# Walking through an antibody interface on a LigA domain

The binder, an antibody Fv, covered a patch of short helices and adjoining loops where acidic side chains lay among nonpolar ones. That surface belonged to a Corynebacterium protein containing the LigA subunit domain of the extradiol ring-cleavage dioxygenase LigAB.

Target sequence: MQAVLDKTFVDRMKADLALVAQFYDNPAATLEEAGVSEEFARAILHRDGNALLAMGWNAEEMNVALSGGHTSSPFHCGS

Starting design: VH: EVQLVESGGGLVQPGGSLRLSCAASGFIFFLYAIHWVRQAPGKGLEWVGAIDYLLDDTNYADSVKGRFTISADTSKNTAYLQMNSLRAEDTAVYYCARLLKTISGSGLEYWGQGTLVTVSS VL: DIQMTQSPSSLSASVGDRVTITCRASQVINSQLAWYQQKPGKAPKLLIYAASTLASGVPSRFSGSGSGTDFTLTISSLQPEDFATYYCQQTFNYPWTFGQGTKVEIK

The predicted pose of the binder on its target:
Amino acid sequence: MQAVLDKTFVDRMKADLALVAQFYDNPAATLEEAGVSEEFARAILHRDGNALLAMGWNAEEMNVALSGGHTSSPFHCGS
Amino acid sequence: EVQLVESGGGLVQPGGSLRLSCAASGFIFFLYAIHWVRQAPGKGLEWVGAIDYLLDDTNYADSVKGRFTISADTSKNTAYLQMNSLRAEDTAVYYCARLLKTISGSGLEYWGQGTLVTVSS
Amino acid sequence: DIQMTQSPSSLSASVGDRVTITCRASQVINSQLAWYQQKPGKAPKLLIYAASTLASGVPSRFSGSGSGTDFTLTISSLQPEDFATYYCQQTFNYPWTFGQGTKVEIK
Repeated sequence: MQAVLDKTFVDRMKADLALVAQFYDNPAATLEEAGVSEEFARAILHRDGNALLAMGWNAEEMNVALSGGHTSSPFHCGS
Repeated sequence: EVQLVESGGGLVQPGGSLRLSCAASGFIFFLYAIHWVRQAPGKGLEWVGAIDYLLDDTNYADSVKGRFTISADTSKNTAYLQMNSLRAEDTAVYYCARLLKTISGSGLEYWGQGTLVTVSS
Repeated sequence: DIQMTQSPSSLSASVGDRVTITCRASQVINSQLAWYQQKPGKAPKLLIYAASTLASGVPSRFSGSGSGTDFTLTISSLQPEDFATYYCQQTFNYPWTFGQGTKVEIK
């Protein structure tokens, strides 16, 4: 079961280009401002798909939540 | 309100050990790297080291490598600086600071008020 | 390690003056440079990061410029609260390193 704010963040990422850009620039502050749960924030920042599956997210939701991931991790790769 | 509070400073003899704490509040602790910076009396700033959860790694200045260890307890929102084999030149005010990291660049955005470590015989 | 050299070590200026402080890196650091202000007995305060981006709440009279190895902090019209010591710091590679500082004093 996801917290309401975790789901809200994922839904906004689908359509809000300003939020997507903000997340790419400063992931930590963006997740913090969105009020997402610590468990979700940890899973996102470590790109932990198994943790997201265990929390009940489906493949589409995980792809949205990890939307910067196919090119780089915001925290593990340089630009 | 973001706050960082250093504690654990004091007077210690050369060769001694001391552990500093950096208690954090007002932010989600594990999202941000914590850096340690020191300033000897009347001198400039010297970077000591950092803990970076994204890399599962710590980094140290050459002057302290092998003697100092940075750690954190995310359940207590606290970072630690374990200082061993202390020398007179380690005498300084020790600050902890929270990293601002963006794709364009980084800076130490929030600082504690520091804790004094005096190493003297 | 990357050495950071500030110039001048100190300067005297009057309220209203334009003040310029320079910082040189011993190797290319792109734009990975921060500037800090420190007043006696206080912790440093972040002014600028990424060479030219103002930190939150910093007055617009502060500006930064440069890339590569040569960087400048400018205070366009010095105010009484700006008398302090200023430090540059490279954030390009560990270990991170500071310049030696520039003290701005009342003339």

All structures and binding changes here were computed from modelled interfaces, and none was measured. Numbering runs sequentially along each chain. Each step mutated the best design so far, called the parent sequence.

## Step 1: VH Ile28Val/Leu31Ala

VH Ile28 and Leu31 both rested against target Glu32, and Ile28 also formed a backbone hydrogen bond to it. Predicted affinity was far lower, and no reliable pose emerged. Shortening both side chains probably removed packing around the glutamate.

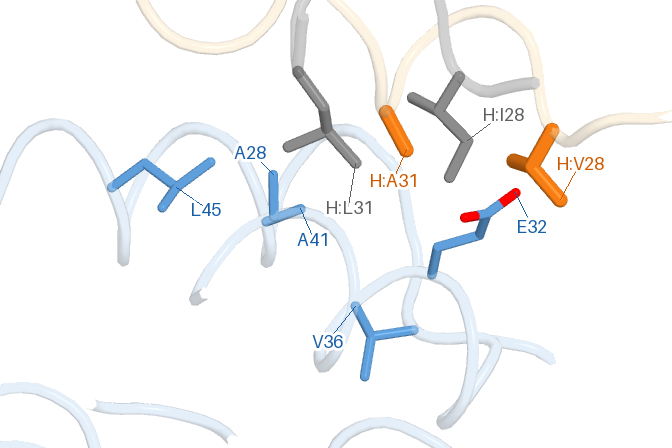
VH Ile28Val/Leu31Ala near target Ala28, Glu32 and Val36, with old side chains gray, new ones orange and target residues blue. These views use one predicted model apiece and draw its polar contacts as dashes; the description keeps to bonds found in a majority of the models.

## Step 2: VH Phe30Arg/Leu54Phe/Thr102Asn

VH Phe30 lay against target Glu38 and Ala41, while VH Leu54 grazed target Leu45 and VH Thr102 brushed target Asp25 and Asn26. The variant underperformed in silico. Its placement was uncertain, and no single mutation could be blamed.

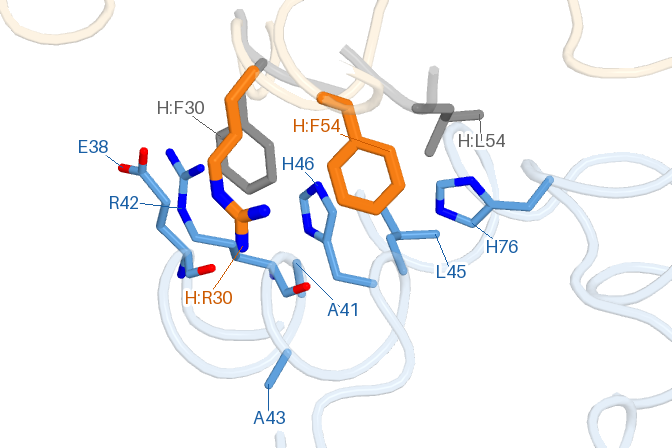
VH Phe30Arg/Leu54Phe overlaid on the parent pose, near target Glu38, Ala41 and Leu45.

## Step 3: VH Phe30Leu/Thr102Val

These mutations replaced the VH ring beside target Glu38 and Ala41 and the VH threonine bordering target Asp25 and Asn26. Predicted affinity was lower, with no dependable pose. Losing the flat aromatic surface, the hydroxyl or both may have been responsible.

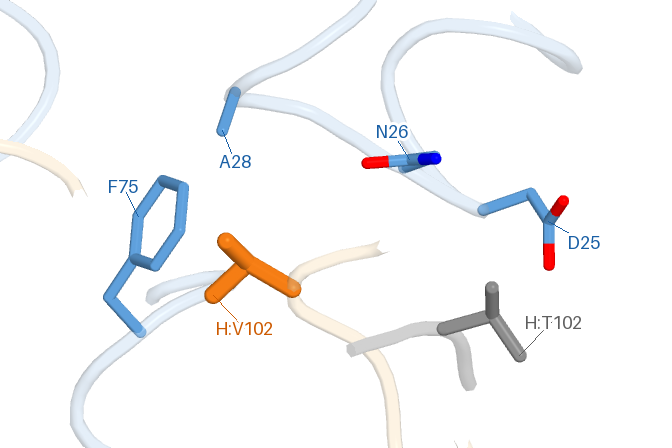
VH Thr102Val overlaid on the parent pose, near target Asp25 and Asn26.

## Step 4: VL Asn93Glu

VL Asn93, in CDR-L3, had no consistent contact with the target. The mutant outperformed the starting design in silico and became the parent sequence.

The glutamate made no steady contact either, but the pose moved. VH Tyr53 gained a hydrogen bond to target Glu38, and VH Leu54 gained packing on target Ala41 and a backbone hydrogen bond to target Arg42. VH Phe30 left target Ala41. The benefit therefore seemed indirect, and the contacts did not explain the movement.

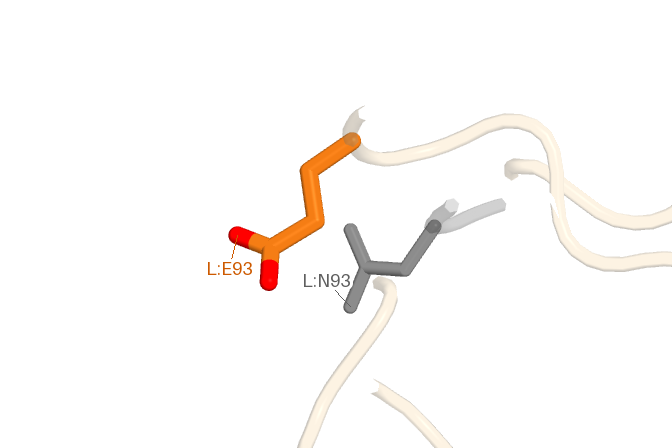
VL Asn93Glu, with no target residue close enough to draw.

## Step 5: VH Phe27Leu

VH Phe27 only skimmed target Glu32. Leucine gave far lower predicted affinity and an unresolved pose. So faint a contact could hardly explain this, but the ring may have supported the shape of CDR-H1.

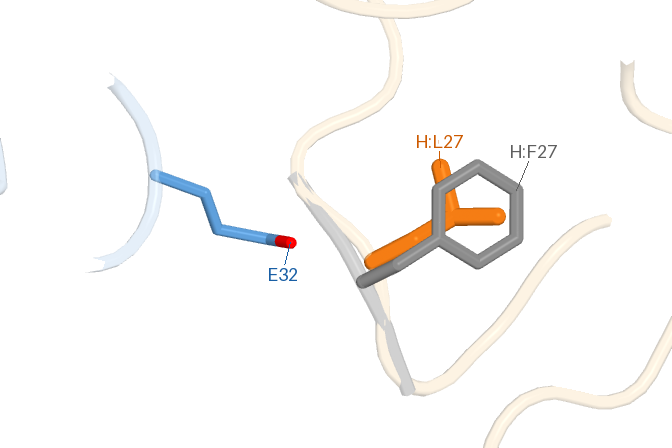
VH Phe27Leu overlaid on the parent pose, near target Glu32.

## Step 6: VH Thr102Ile

VH Thr102 sat at the fringe of target Asp25 and Asn26. In silico, the mutant underperformed by a wide margin and could not be placed with confidence. A larger, wholly nonpolar side chain perhaps suited this polar edge poorly.

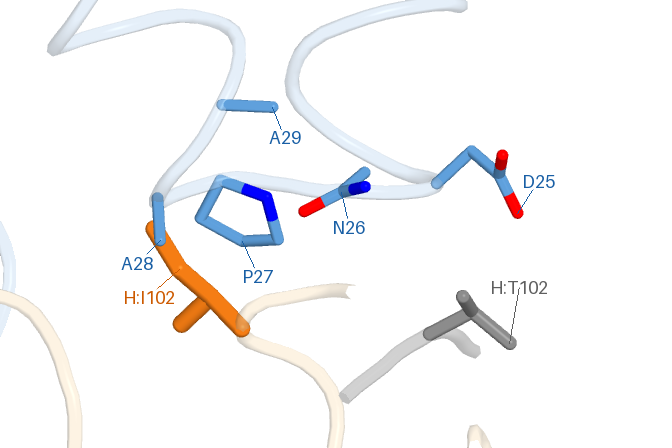
VH Thr102Ile overlaid on the parent pose, near target Asp25, Asn26 and Ala28.

## Step 7: VH Lys101Leu

VH Lys101 made glancing contact with target Asp25 and Asn26. With leucine, predicted affinity was lower. The same light contacts remained, so they offered no explanation, though positive charge may have helped near this acidic surface.

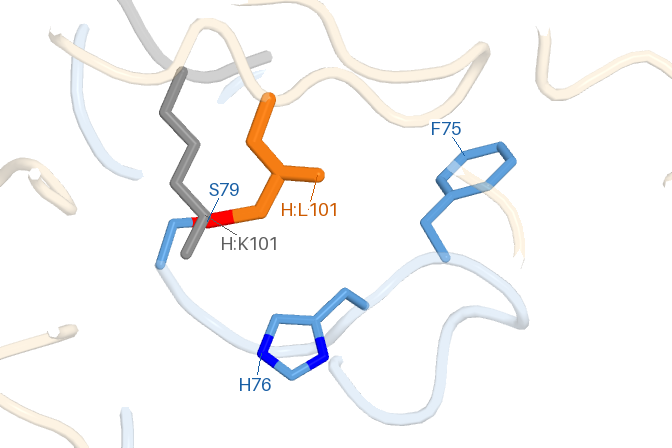
VH Lys101Leu with target Phe75, His76 and Ser79.

## Step 8: VH Tyr32Leu

VH Tyr32 packed against target Ala28 and Glu32 and hydrogen-bonded to the latter. Predicted affinity fell sharply, and the model found no convincing pose. Leucine offered neither a broad ring nor a hydroxyl for the carboxylate, which probably accounted for the loss.

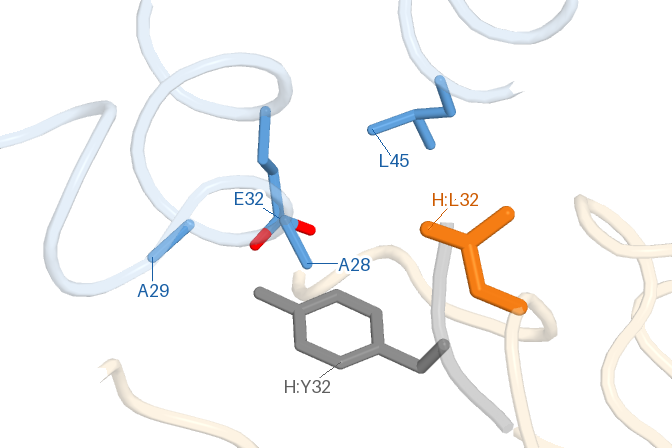
VH Tyr32Leu overlaid on the parent pose, near target Ala28 and Glu32.

## Step 9: VH Ile28Tyr/Leu55Gln/Lys101Ala

VH Ile28 held target Glu32, VH Leu55 leaned on target Leu45, and VH Lys101 brushed target Asp25 and Asn26. This combination badly underperformed in silico, leaving the pose uncertain. Crowding, lost hydrophobic contact and lost charge were all possible causes.

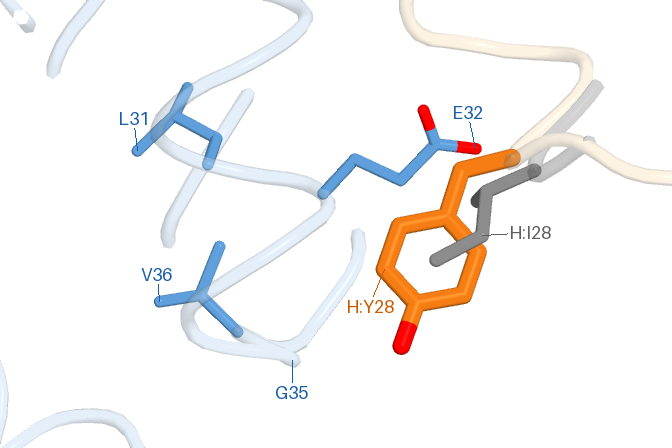
VH Ile28Tyr overlaid on the parent pose, near target Leu31, Glu32 and Val36.

## Step 10: VH Phe30Leu/Leu55Gln

VH Phe30 touched target Glu38, and VH Leu55 touched target Leu45. Predicted affinity was much lower, without a trustworthy pose. Both mutations plausibly weakened nonpolar packing along the same helix, but neither was tested alone.

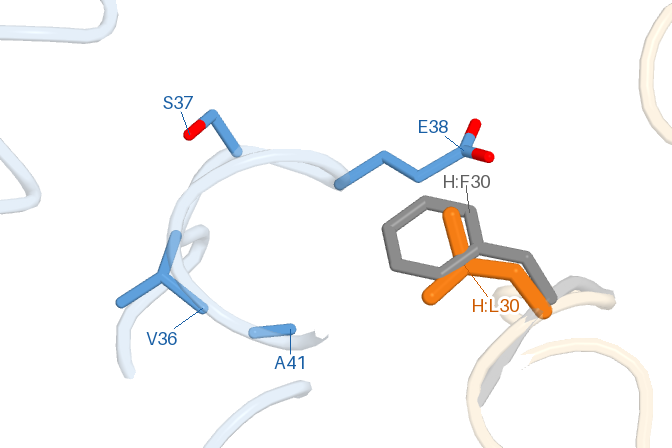
VH Phe30Leu overlaid on the parent pose, near target Ser37, Glu38 and Ala41.

## Step 11: VH Ile28Thr/Asp52Asn

VH Ile28 met target Glu32 through packing and a backbone hydrogen bond, while VH Asp52 had no lasting target contact. Predicted affinity was higher, and both mutations passed into the parent sequence.

VH Thr28 kept those interactions and added a side-chain hydrogen bond to target Glu32. Threonine branches like isoleucine but can donate to a carboxylate, making it a plausible contributor. VH Asn52 stayed off the target, yet removing a negative charge could also have helped.

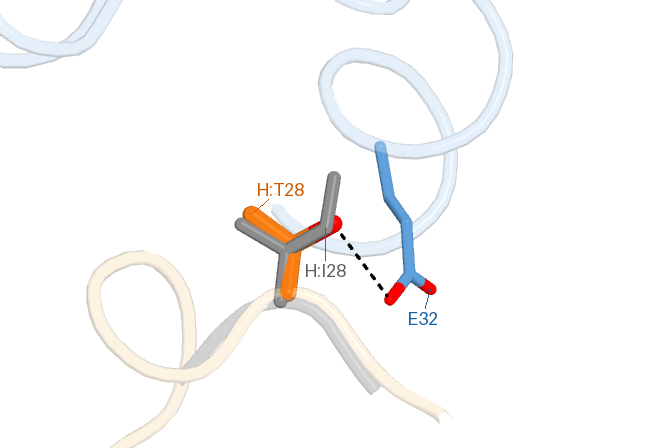
VH Ile28Thr beside target Glu32.

## Step 12: VH Leu55Arg

VH Leu55 now rested on target His46. Arginine brought a steep drop in predicted affinity.

The new residue found no stable partner, and the binder shifted. VH Tyr53 lost its hydrogen bond to target Glu38, and VH Leu54 lost packing on target Ala41 and a backbone bond to target His46. Fresh packing of VH Phe30, Tyr53 and Leu54 on target Ala41, Leu45 and His46, respectively, apparently did not compensate. The site seemed to prefer a compact nonpolar residue.

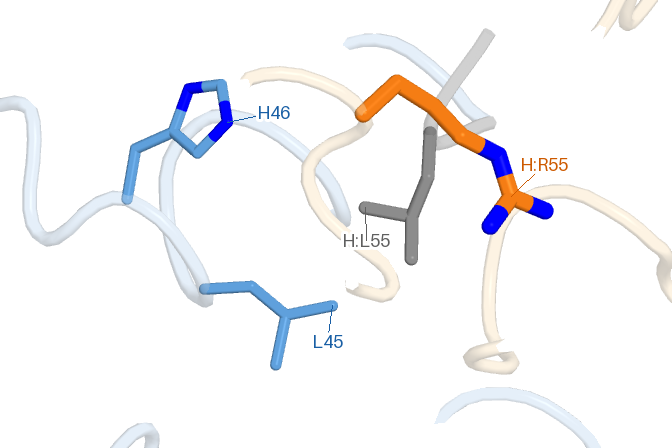
VH Leu55Arg with target Leu45 and His46.

## Step 13: VH Tyr32Phe/Leu55Gln/Thr102Val

VH Tyr32 engaged target Ala28 and Glu32, VH Leu55 contacted target His46, and VH Thr102 now pressed against target Asp25. The variant strongly underperformed in silico, and its pose was unsettled. Phenylalanine could not supply tyrosine's hydrogen bond, although the accompanying mutations may have mattered as much.

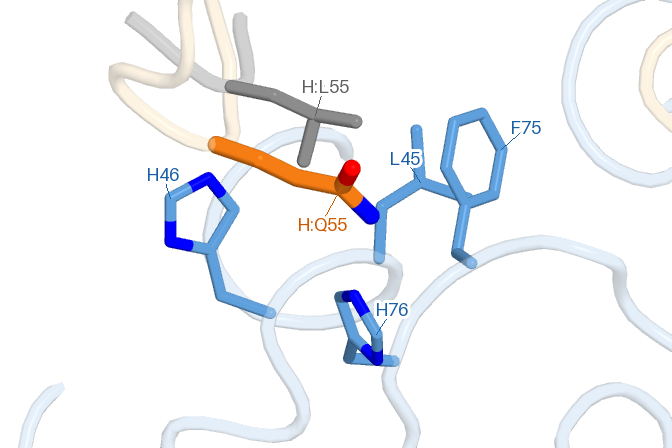
VH Leu55Gln with target Leu45, His46 and His76.

## Step 14: VH Tyr32Met/Leu54Phe/Leu55Pro

VH Tyr32 gripped target Ala28 and Glu32. VH Leu54 nestled against target Ala41, Arg42 and Leu45, with backbone bonds to Arg42 and His46, and VH Leu55 lay on that histidine. Predicted affinity was far lower, and no credible pose resulted. Besides the missing tyrosine, a bulky ring and a restrictive proline may have distorted CDR-H2.

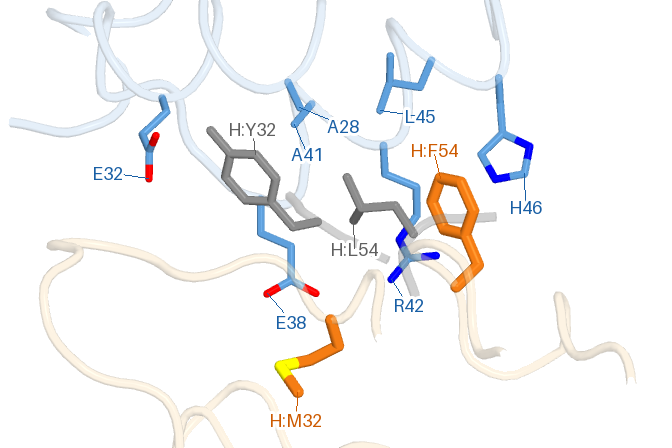
VH Tyr32Met/Leu54Phe overlaid on the parent pose, near target Glu32, Ala41, Arg42 and Leu45.

## Step 15: VH Phe30Asp/Tyr53Leu/Ile103Val

VH Phe30 covered target Ser37 and Glu38, and VH Tyr53 packed against and hydrogen-bonded to that glutamate. VH Ile103 touched target Tyr24 and Asp25, pairing backbones with Asp25. The result was a large underperformance in silico, with no secure pose. Placing a negative charge near target Glu38 while removing its hydrogen-bond donor offered one possible explanation.

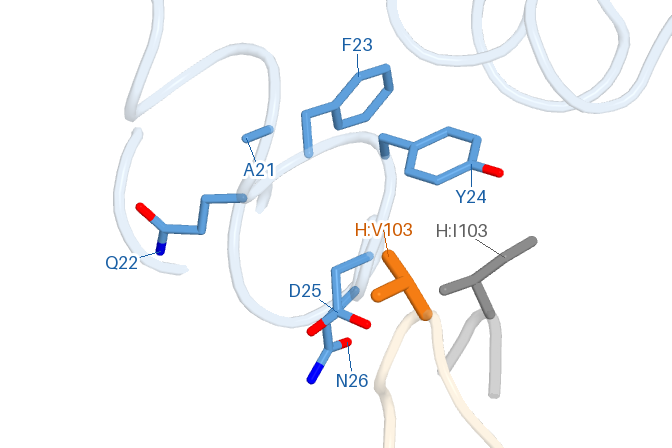
VH Ile103Val overlaid on the parent pose, near target Tyr24 and Asp25.

## Step 16: VH Leu54Ile/Ile103Arg and VL Thr53Ile

VH Leu54 contacted target Ala41, Arg42, Leu45 and His46, VH Ile103 lay against target Tyr24 and Asp25, and VL Thr53 had no steady partner. The variant outperformed the parent sequence in silico, and all its mutations were kept.

The pose shifted, but VH Ile54 preserved leucine's contacts and VL Ile53 remained uninvolved. VH Arg103 retained the packing on target Tyr24 and the backbone pairing with Asp25. It no longer packed against Asp25, but added a hydrogen bond to Tyr24 and another, involving backbone, to Asp25. Arginine's long stem and donor-rich tip plausibly suited this aromatic, acidic corner, though its contribution was not isolated.

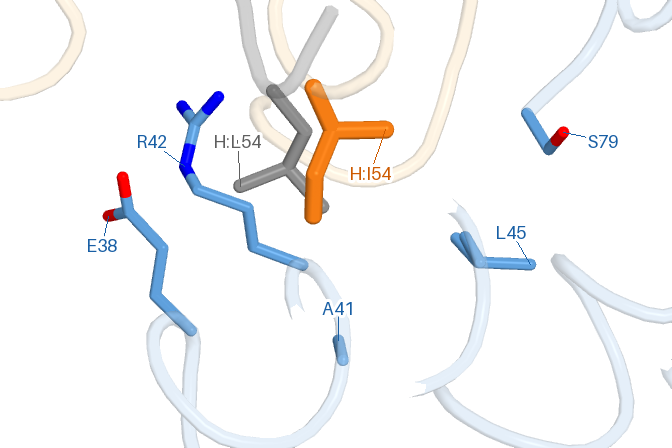
VH Leu54Ile with target Ala41, Arg42 and Leu45.

## What the target wants from a binder

The best design came from step 16 and combined VH Ile28Thr/Asp52Asn/Leu54Ile/Ile103Arg with VL Thr53Ile/Asn93Glu. Its predicted affinity was far higher than the starting design's, and its interface was modelled confidently.

Final design: VH: EVQLVESGGGLVQPGGSLRLSCAASGFTFFLYAIHWVRQAPGKGLEWVGAINYILDDTNYADSVKGRFTISADTSKNTAYLQMNSLRAEDTAVYYCARLLKTRSGSGLEYWGQGTLVTVSS VL: DIQMTQSPSSLSASVGDRVTITCRASQVINSQLAWYQQKPGKAPKLLIYAASILASGVPSRFSGSGSGTDFTLTISSLQPEDFATYYCQQTFEYPWTFGQGTKVEIK

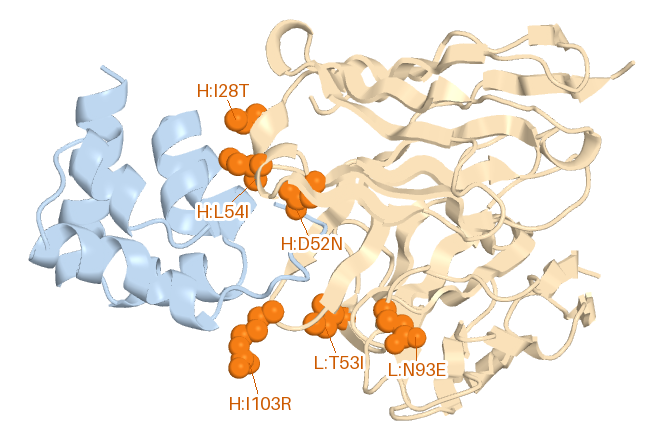
The final complex, with the target pale blue, the binder pale orange and side chains that differ from the start as orange spheres.

The predictions favored hydrogen-bond donors backed by packing around the target's glutamates. VH Thr28 and Tyr32 bonded to target Glu32 alongside nonpolar VH Leu31, while VH Tyr53 bonded to target Glu38 alongside aromatic VH Phe30.

Along target Ala41, Leu45 and His46, they favored aliphatic residues at VH 54 and 55, with VH Asp56 forming a salt bridge to target Arg42. VH Arg103 served the corner at target Tyr24 and Asp25. VL contributed little direct contact, with its Tyr94 against target Cys77, although VL Glu93 helped indirectly.

The clearest changes to avoid, in these predictions, were leucine at VH 27, 32 or 101, isoleucine at VH 102 and arginine at VH 55. Several of those positions had only light target contact, so a sparse contact was no guarantee that a residue could be replaced.